# Mutations in an antibody Fv modelled against ribosomal protein uS8c

The starting design was an antibody Fv modelled against uS8c, a chloroplast small ribosomal subunit protein from flowering plants (Mesangiospermae). All structures and changes in binding described here came from computation, and none was measured.

Target: MGKDIIAYLITSIRNAGMDKKIKTIKIKESFINQNIVKLLVREGFLKNVRKHYENTNKYLILTMRHDQVKNMNLKLISRPSVRIYSGYKKIPCILGGIGVAIVSTSRGLMTGREAIIKRIGGEILFYIW

Starting design: VH: EVQLVESGGGLVKPGGSLKLSCTASGFTFSDYNMSWVRQTPEKRLEWVAFINRYGSSAYYPDTVKGRFTISRDNAENTLYLQMSSLKSEDTAIYYCARRGPYYGDYWGLGTTLTVSS VL: DIQMTQSPSSLSASLGGRVTITCKASQDILDMLAWYQHKPGKGPRLLIHYADTLQPGIPSRFSGSGSGRDYSFSISNLEPEDVATYYCLQISGDASFGAGTKLELK

The two are predicted to dock like this:
């Protein structure tokens, strides 16, 4: 997948997380972005996601969770020039278990914990904590 | 097998407090986010609390925010819901639910809270 | 904030028949929709997730479809054990349920 798409998404979320005045962010829709964001909503890092159209362009609107005190950190792991793969037994435990690895597997996008439970390895996209 | 057992329901006066418990077995409790969901007398289902698997983040709908507190003890495989300033509209069957996304989402049998004078 | 309009509120059908229940969301929920079966004295049972994916162990006579705001759930070859109340649930934001559909057999 394009590094620019995931890197832009991660940067956008990180910047919005640091500025409590930013309630929502708009990103271009893509298959990978939609699946990442759906996973982040499921895991409680984002409040919601919805589709938005402007002319022929498709976007995702992400609503931030600013009503809880927490720092949200994101670190890109896999890059186009250096893809990082892991077997399920070697998926790292992020920050003593408080972080989440986002993994692309043959069965779809999932957390590192889910990949371990399902005994499936994949490409580690980024960490979020 | 996955089991979730709720307890602590009862009859409480308006303005009162009550703490619900849910004991988990048959899975690694600390791997899963958890929720409380209630069924009203009108048979509507409403989520009332979410807690991440670490216990570090919790979220509530506006209807209970400030009155309900979800917590967990991963060492004891137990989920809690502390409820205060109870209102008659809080009368419901309260279910403990393992928050898998769309599968592995198991629920207990529920415990009944009645808020009545 | 996302409202789920579920219909019908109740229905009655014959053994071996087919029923369809619908849910309409107030906004696009990106297929983040589940269907539950709830019987008195038991906890709700997950049947379908991501709009159309059967939970393991659920008979294939249960099915789901839809996208965007409009979703459907069907039961074919109705059996006596299917008597229950069925609910849709969205999780594209803070979770919200449809009002439920009570299924009875004639």
């Amino acid at each position: 997948m394009g590094k620019d798409i995931i890197a832009y998404l991660i940067t956008s979320i990180r910047n919005a997380g640091m500025d409590k005045k930013i309630k929502t962010i708009k990103i271009k829709e893509s298959f990978i972005n939609q699946n990442i964001v759906k996973l982040l909503v499921r895991e409680g890092f984002l409040k919601n996601v919805r589709k938005h159209y402007e002319n022929t362009n498709k976007y995702l609107i992400l609503t931030m969770r600013h009503d809880q005190v927490k720092n949200m950190n994101l670190k890109l792991i896999s890059r186009p020039s250096v893809r990082i793969y892991s077997g399920y037994k070697k998926i790292p435990c992020i920050l003593g278990g408080i972080g989440v690895a986002i993994v692309s597997t043959s069965r779809g996008l999932m957390t590192g914990r889910e990949a371990i439970i399902k005994r499936i390895g994949g490409e580690i996209l980024f960490y979020i904590w | 097998e996955v089991q979730l057992v709720e307890s602590g329901g009862g009859l409480v006066k308006p303005g009162g407090s009550l703490k619900l418990s849910c004991t988990a077995s048959g899975f690694t409790f600390s791997d899963y986010n958890m929720s409380w969901v209630r069924q009203t007398p009108e048979k509507r289902l409403e989520w009332v609390a979410f807690i991440n698997r670490y216990g570090s983040s919790a979220y509530y709908p506006d209807t209970v925010k400030g009155r309900f507190t979800i917590s967990r003890d991963n060492a004891e495989n137990t989920l809690y819901l502390q409820m205060s300033s109870l209102k008659s509209e809080d009368t419901a069957i309260y279910y403990c639910a393992r928050r898998g996304p769309y599968y592995g989402d198991y629920w207990g049998l529920g415990t009944t809270l009645t808020v009545s004078s | 904030d996302i409202q789920m309009t579920q219909s019908p509120s109740s229905l009655s059908a014959s053994l071996g028949g087919r029923v369809t229940i619908t849910c309409k969301a107030s906004q696009d929920i990106l297929d983040m929709l589940a269907w539950y079966q709830h019987k008195p004295g038991k906890g709700p049972r997950l049947l379908i997730h991501y709009a159309d994916t059967l939970q393991p162990g659920i008979p294939s006579r249960f099915s789901g479809s839809g996208s965007g705001r409009d979703y459907s759930f069907s039961i074919s070859n109705l059996e006596p054990e299917d008597v229950a109340t069925y609910y849709c649930l969205q999780i594209s934001g803070d979770a919200s349920f449809g009002a439920g559909t009570k299924l009875e057999l004639k």

Numbering is sequential along each chain, and antibody residues are labelled heavy or light; all others belong to the target. The light chain lay against the target strand from Lys47 to Lys51 and the helix carrying Gln34 and Lys38. Heavy CDR-H2 reached the loops around Gly44, Gln68 and Gly97, while CDR-H1 met Glu43 and Arg113. Each trial was compared with the parent, meaning the best design up to that point.

Trial 1. With heavy Y54T, in CDR-H2, the modelled interface improved. The tyrosine had packed on target Gly97 and Ile98 and hydrogen-bonded to the backbone of Gly97 and Gly99, whereas threonine kept only the Gly97 packing. Heavy Ser56 now rested on Ile98 and light Asp94 gained a salt bridge to Lys47, although heavy Asp31 stopped packing on Arg113. The smaller residue may have let the Fv settle more comfortably against this loop. The mutant became the parent.

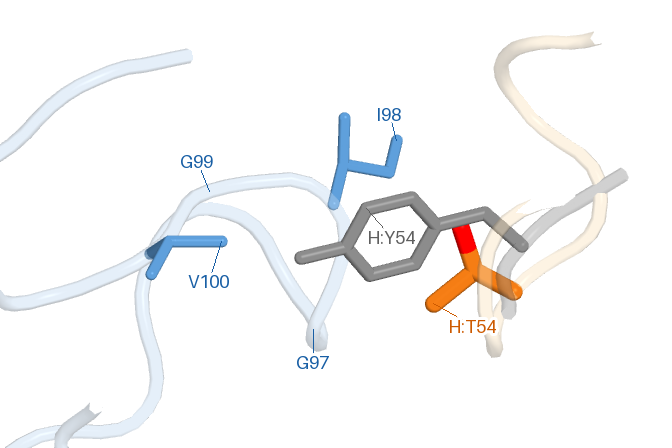
Heavy Y54T beside target Gly97, Ile98 and Gly99, with the old side chain in gray, the new one in orange and target residues in blue. In every panel, a dashed line is a polar contact in that particular model; the text follows the consensus of the predictions, so the two can differ.

Trial 2. Light L30D, in CDR-L1, was predicted to destabilize the complex severely. The leucine had lain between helix and strand, against target Gln34, Lys38, Val49, Arg50 and Lys51, with a hydrogen bond from its backbone to Lys38. The mutant could not be placed reliably, so its contacts are unknown. Despite the surrounding positive charges, this site probably needed a nonpolar side chain against Val49 and the hydrocarbon stems of the basic residues.

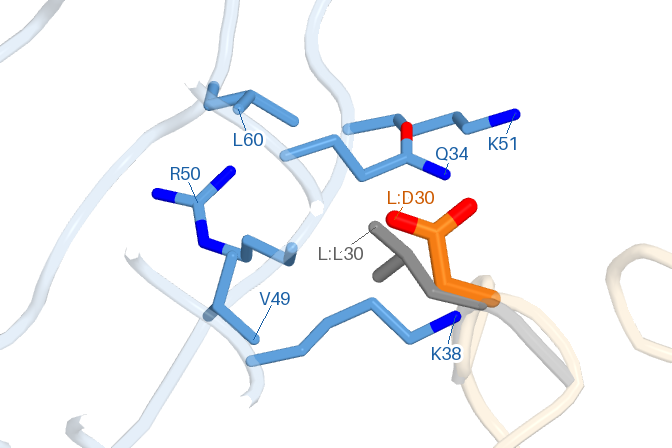
Light L30D laid onto the parent's pose, with target Gln34, Lys38, Val49, Arg50 and Lys51.

Trial 3. Heavy F50I, in CDR-H2, was computed to be unfavorable. The phenylalanine had only grazed target Arg42 and Glu43, and isoleucine made no consistent contact. The backbone of heavy Tyr60 gained a hydrogen bond to Gln68, but the salt bridge from light Asp94 to Lys47 was lost. The ring may have helped support the neighboring antibody loops, since its direct contacts explain little.

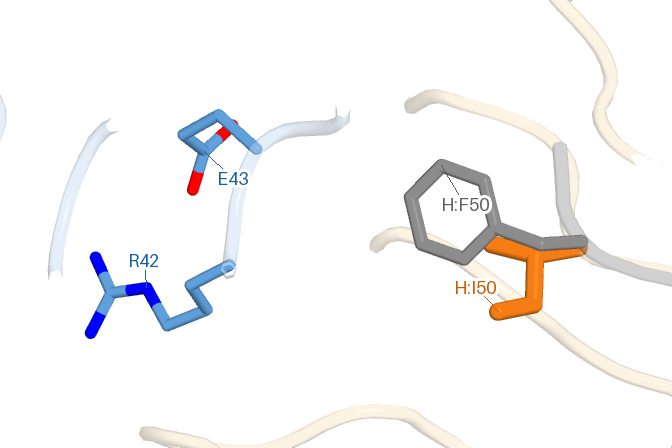
Heavy F50I near target Arg42 and Glu43.

Trial 4. The double mutation heavy N52R/Y102F was predicted to stabilize the complex. In CDR-H2, the asparagine had made no lasting contact, while the longer arginine packed on target Phe45 and hydrogen-bonded to the backbone of Ile98. In CDR-H3, the tyrosine had brushed Arg42 and Lys118, and phenylalanine held no consistent contact. The arginine's reach offered a plausible explanation, but neither mutation was tested alone. Both were carried forward.

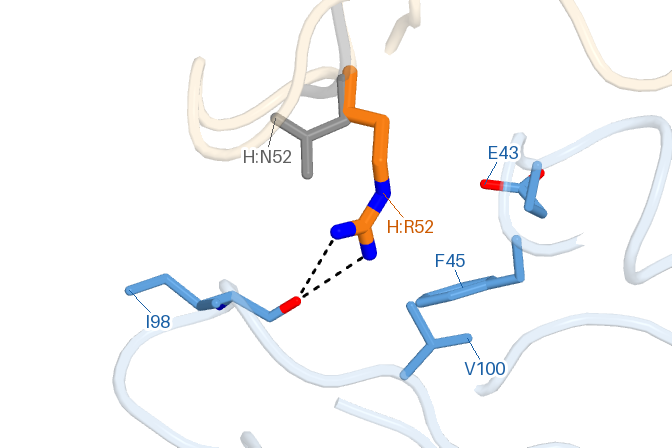
Heavy N52R with target Glu43, Phe45, Ile98 and Val100.

Trial 5. Under light L30Q, the modelled interface deteriorated sharply. Glutamine retained the backbone hydrogen bond to target Lys38 and packed on Lys38 and Lys51, but lost leucine's contacts with Gln34, Val49 and Arg50. An uncharged polar group was thus also a poor substitute, which suggested that the trouble with aspartate went beyond charge.

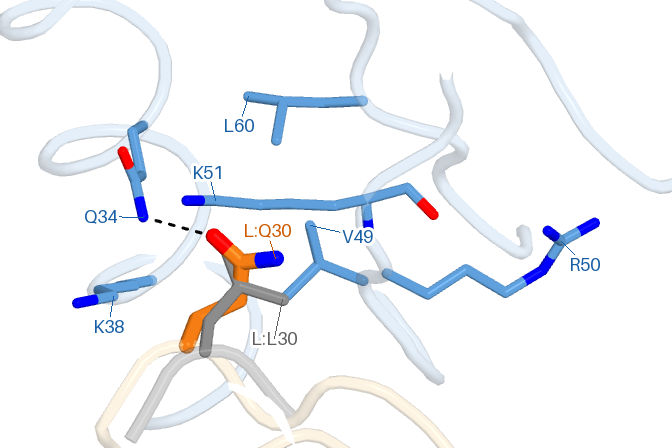
Light L30Q among target Gln34, Lys38, Val49, Arg50 and Lys51.

Trial 6. Heavy D31A/light S92Y was computed to be strongly unfavorable. In the parent, heavy Asp31 of CDR-H1 formed a salt bridge with target Arg113 and packed on Ile117, while light Ser92 of CDR-L3 made a backbone-to-backbone hydrogen bond with Val49. No dependable pose emerged for the mutant. Alanine could not form the salt bridge and tyrosine may have crowded the strand, but this trial could not separate the two effects.

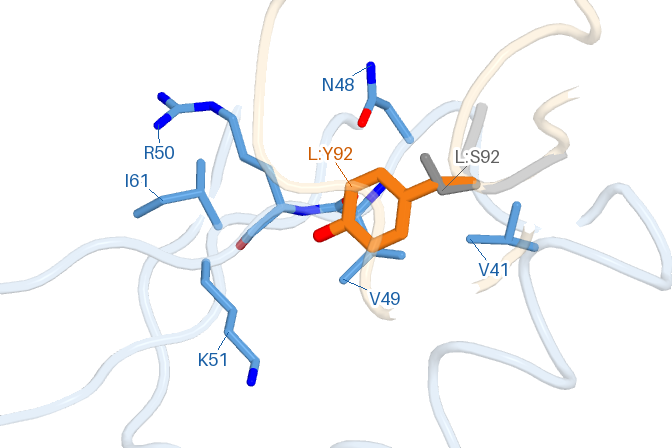
Light S92Y laid onto the parent's pose, with target Val41, Asn48, Val49 and Arg50.

Trial 7. Heavy Y59F, in CDR-H2, left the modelled interface about as good as before. Removing the hydroxyl cost a hydrogen bond to the backbone of target Gly44, and the packing on Gln68 also went. The ring still lay on Gly44 and Arg65, so that packing apparently mattered more than the hydrogen bond. The parent kept its tyrosine.

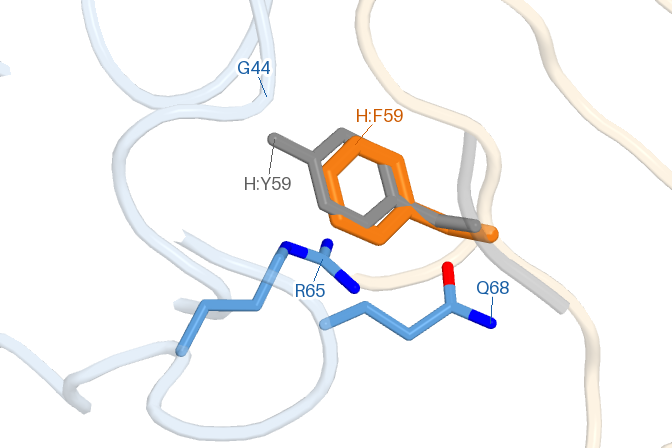
Heavy Y59F against target Gly44, Arg65 and Gln68.

Trial 8. Heavy T54S was computed to be roughly neutral. Threonine had packed on target Gly97, and serine touched Ile98 instead. Either small hydroxyl-bearing residue seemed to suit this loop, with no evident need for the extra methyl group. Threonine was retained.

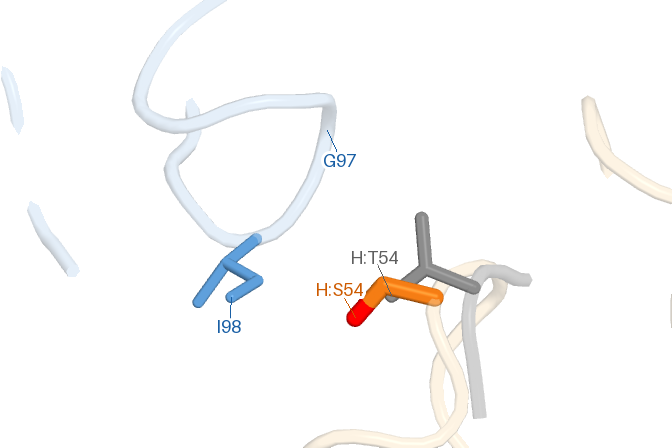
Heavy T54S beside target Gly97 and Ile98.

Trial 9. Light D28S, in CDR-L1, was computed to be favorable. The aspartate had packed on target Lys51 without forming a salt bridge, whereas serine hydrogen-bonded to that residue's backbone. A small neutral group able to bond to the strand appeared more useful than a negative charge merely lying near a lysine. This mutant became the parent.

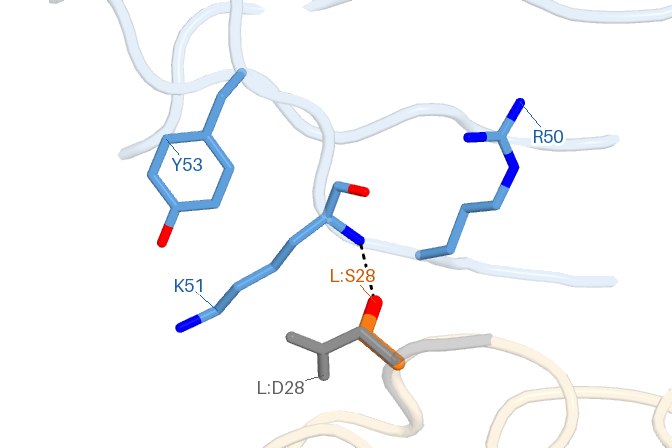
Light D28S near target Arg50, Lys51 and Tyr53.

Trial 10. Light S92V was predicted to destabilize the complex greatly. In this parent, the serine bonded to the backbone of target Val49 through both its own backbone and its hydroxyl. The valine mutant yielded no trustworthy pose. Valine lacks the hydroxyl, and its branched side chain may have obstructed the close approach of the two backbones.

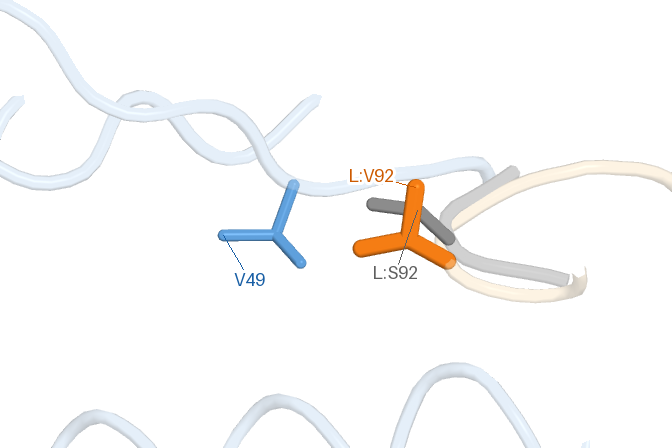
Light S92V next to target Val49.

Trial 11. The modelled interface deteriorated markedly with light M32Y, in CDR-L1. Both methionine and tyrosine packed on target Lys38, but the mutant lost a hydrogen bond between light Gln27 and Asn48. A rigid ring may have shifted the loop where flexible methionine fitted, although the contacts hardly account for so large an effect.

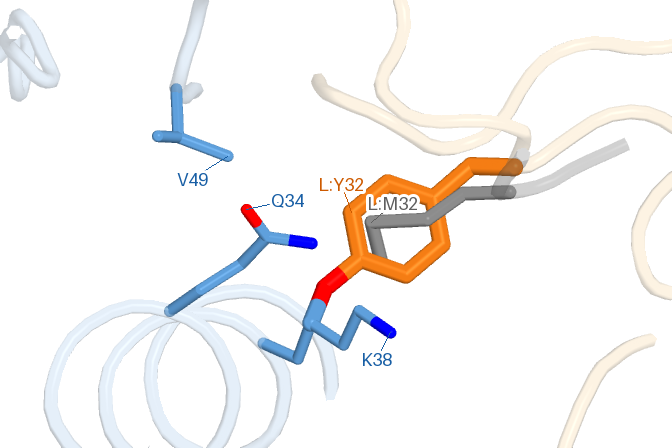
Light M32Y with target Gln34, Lys38 and Val49.

Trial 12. Heavy D31G was predicted to destabilize the complex. The aspartate's salt bridge to target Arg113 and its packing on Arg113 and Ile117 gave way to a glancing contact with Arg113. A potentially repulsive approach between heavy Asp62 and target Asp67 also disappeared, evidently without compensating. The result supported a role for the acidic side chain at this helix.

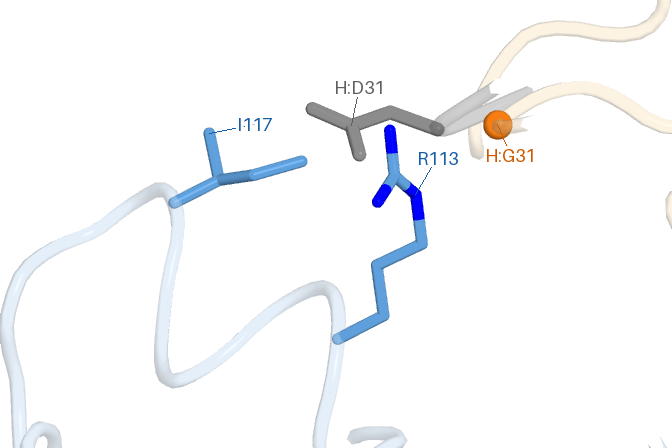
Heavy D31G facing target Arg113 and Ile117.

Trial 13. Light L30W was computed to be highly unfavorable. Tryptophan touched all of leucine's target partners and reached Leu60 as well. However, its backbone no longer hydrogen-bonded to Lys38, and light Ser28 lost its bond to the Lys51 backbone. The large ring probably pushed CDR-L1 out of position. Together with the aspartate and glutamine results, this implied a site selective for size as well as nonpolar character.

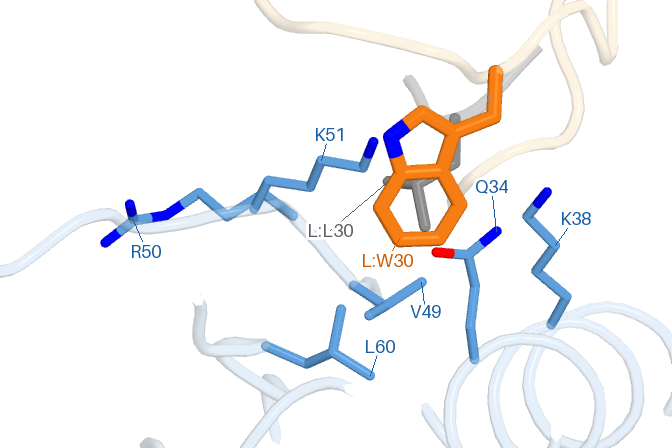
Light L30W among target Gln34, Lys38, Val49, Arg50, Lys51 and Leu60.

Trial 14. With heavy R99E, in CDR-H3, the modelled interface deteriorated. The arginine had donated a hydrogen bond to the backbone of target Arg42. Glutamate made no stable contact, and heavy Asp31 lost its packing on Ile117. Pairing an acid with Arg42 might look attractive, but the partner here was presumably the backbone carbonyl, to which a carboxylate cannot donate.

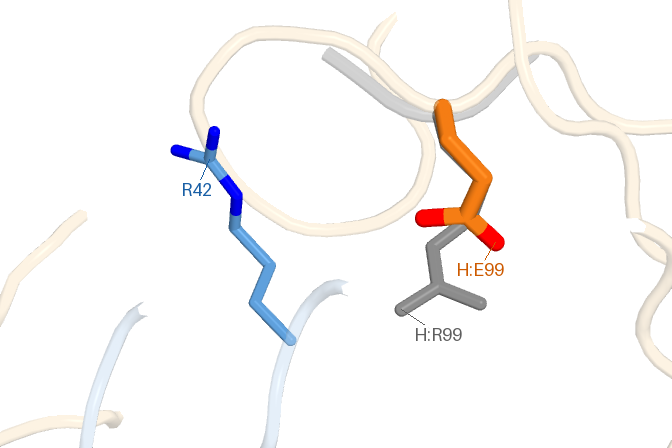
Heavy R99E near target Arg42.

Trial 15. Heavy S56G, in CDR-H2, was predicted to have little effect on the complex. Serine had rested on target Ile98, and glycine had no persistent contact. That small patch of packing therefore seemed dispensable. The parent was unchanged.

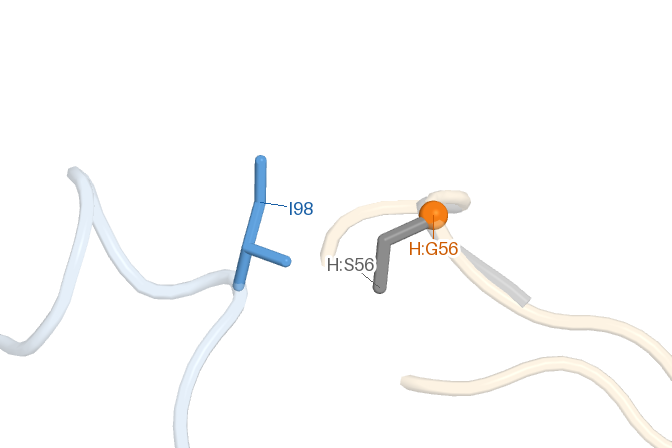
Heavy S56G beside target Ile98.

Trial 16. For light S92I, the predicted destabilization was large. Isoleucine packed on target Val49 but made neither of serine's hydrogen bonds to it. Light Gln27 also lost its bond to Asn48, and light Leu30 its packing on Arg50. As with valine, a bulkier nonpolar residue seemed to disrupt the pairing with the strand, and the tyrosine-containing double mutant was consistent with this reading.

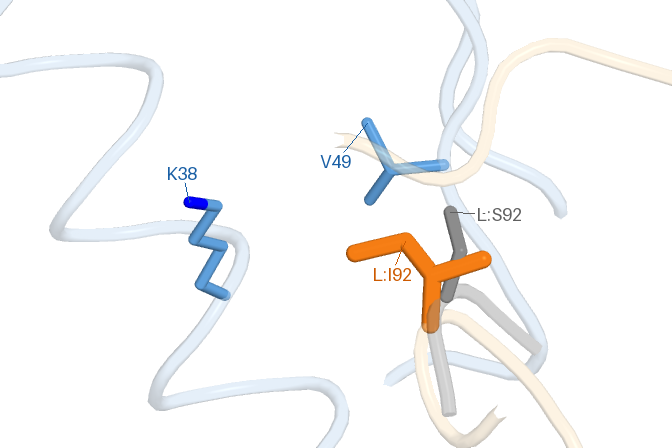
Light S92I with target Lys38 and Val49.

Trial 17. Heavy P101S, in CDR-H3, was computed to be neither favorable nor unfavorable. Serine preserved the hydrogen bond from this position's backbone to target Arg42 and added one to Glu114. The new bond may have been offset by the loss of proline's rigidity or by competition with water. Proline stayed.

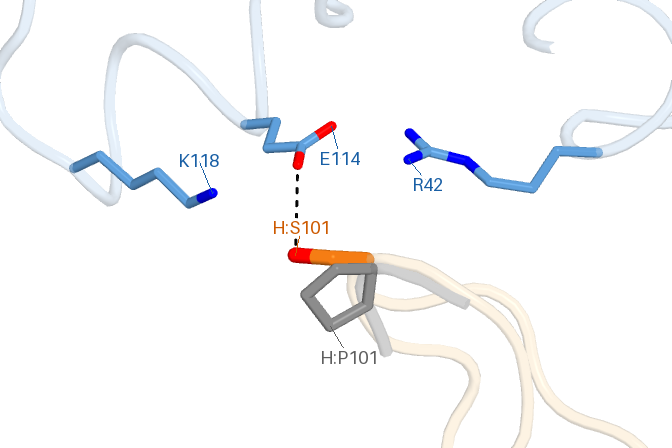
Heavy P101S near target Arg42, Glu114 and Lys118.

The best design overall was the one from trial 9, carrying heavy N52R/Y54T/Y102F and light D28S. Its interface was modelled with confidence and was greatly improved over the start.

Final design: VH: EVQLVESGGGLVKPGGSLKLSCTASGFTFSDYNMSWVRQTPEKRLEWVAFIRRTGSSAYYPDTVKGRFTISRDNAENTLYLQMSSLKSEDTAIYYCARRGPFYGDYWGLGTTLTVSS VL: DIQMTQSPSSLSASLGGRVTITCKASQSILDMLAWYQHKPGKGPRLLIHYADTLQPGIPSRFSGSGSGRDYSFSISNLEPEDVATYYCLQISGDASFGAGTKLELK

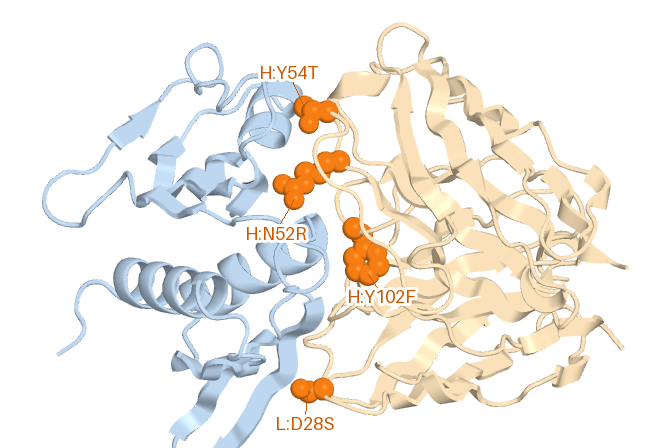
The whole final complex, with the target in pale blue, the Fv in pale orange and side chains that differ from the start as orange spheres.

The predictions favored a close light-chain fit against the target's Lys47–Lys51 strand and the adjoining helix. This called for a medium-sized nonpolar leucine at light 30, a small serine at light 92 bonding to the Val49 backbone, and flexible methionine at light 32 against Lys38. At light 28, a serine bonding to the Lys51 backbone was preferred to aspartate.

On the heavy chain, the predictions favored aspartate at 31 opposite Arg113, arginine at 99 as a donor to the Arg42 backbone, phenylalanine at 50, and a small threonine or serine at 54 beside Gly97 and Ile98. Arginine at heavy 52, packed on Phe45, was supported only in combination with phenylalanine at heavy 102. Heavy 59 accepted either tyrosine or phenylalanine, and heavy 56 and 101 each tolerated the one substitution tried.

The changes to avoid, according to these models, were polar or oversized residues at light 30, bulkier residues at light 92, tyrosine at light 32, and loss of the acid at heavy 31. Although the target surface was rich in lysine and arginine, neither newly introduced acid helped. Side chains that fitted the available space and preserved hydrogen bonds to the target backbone generally fared better.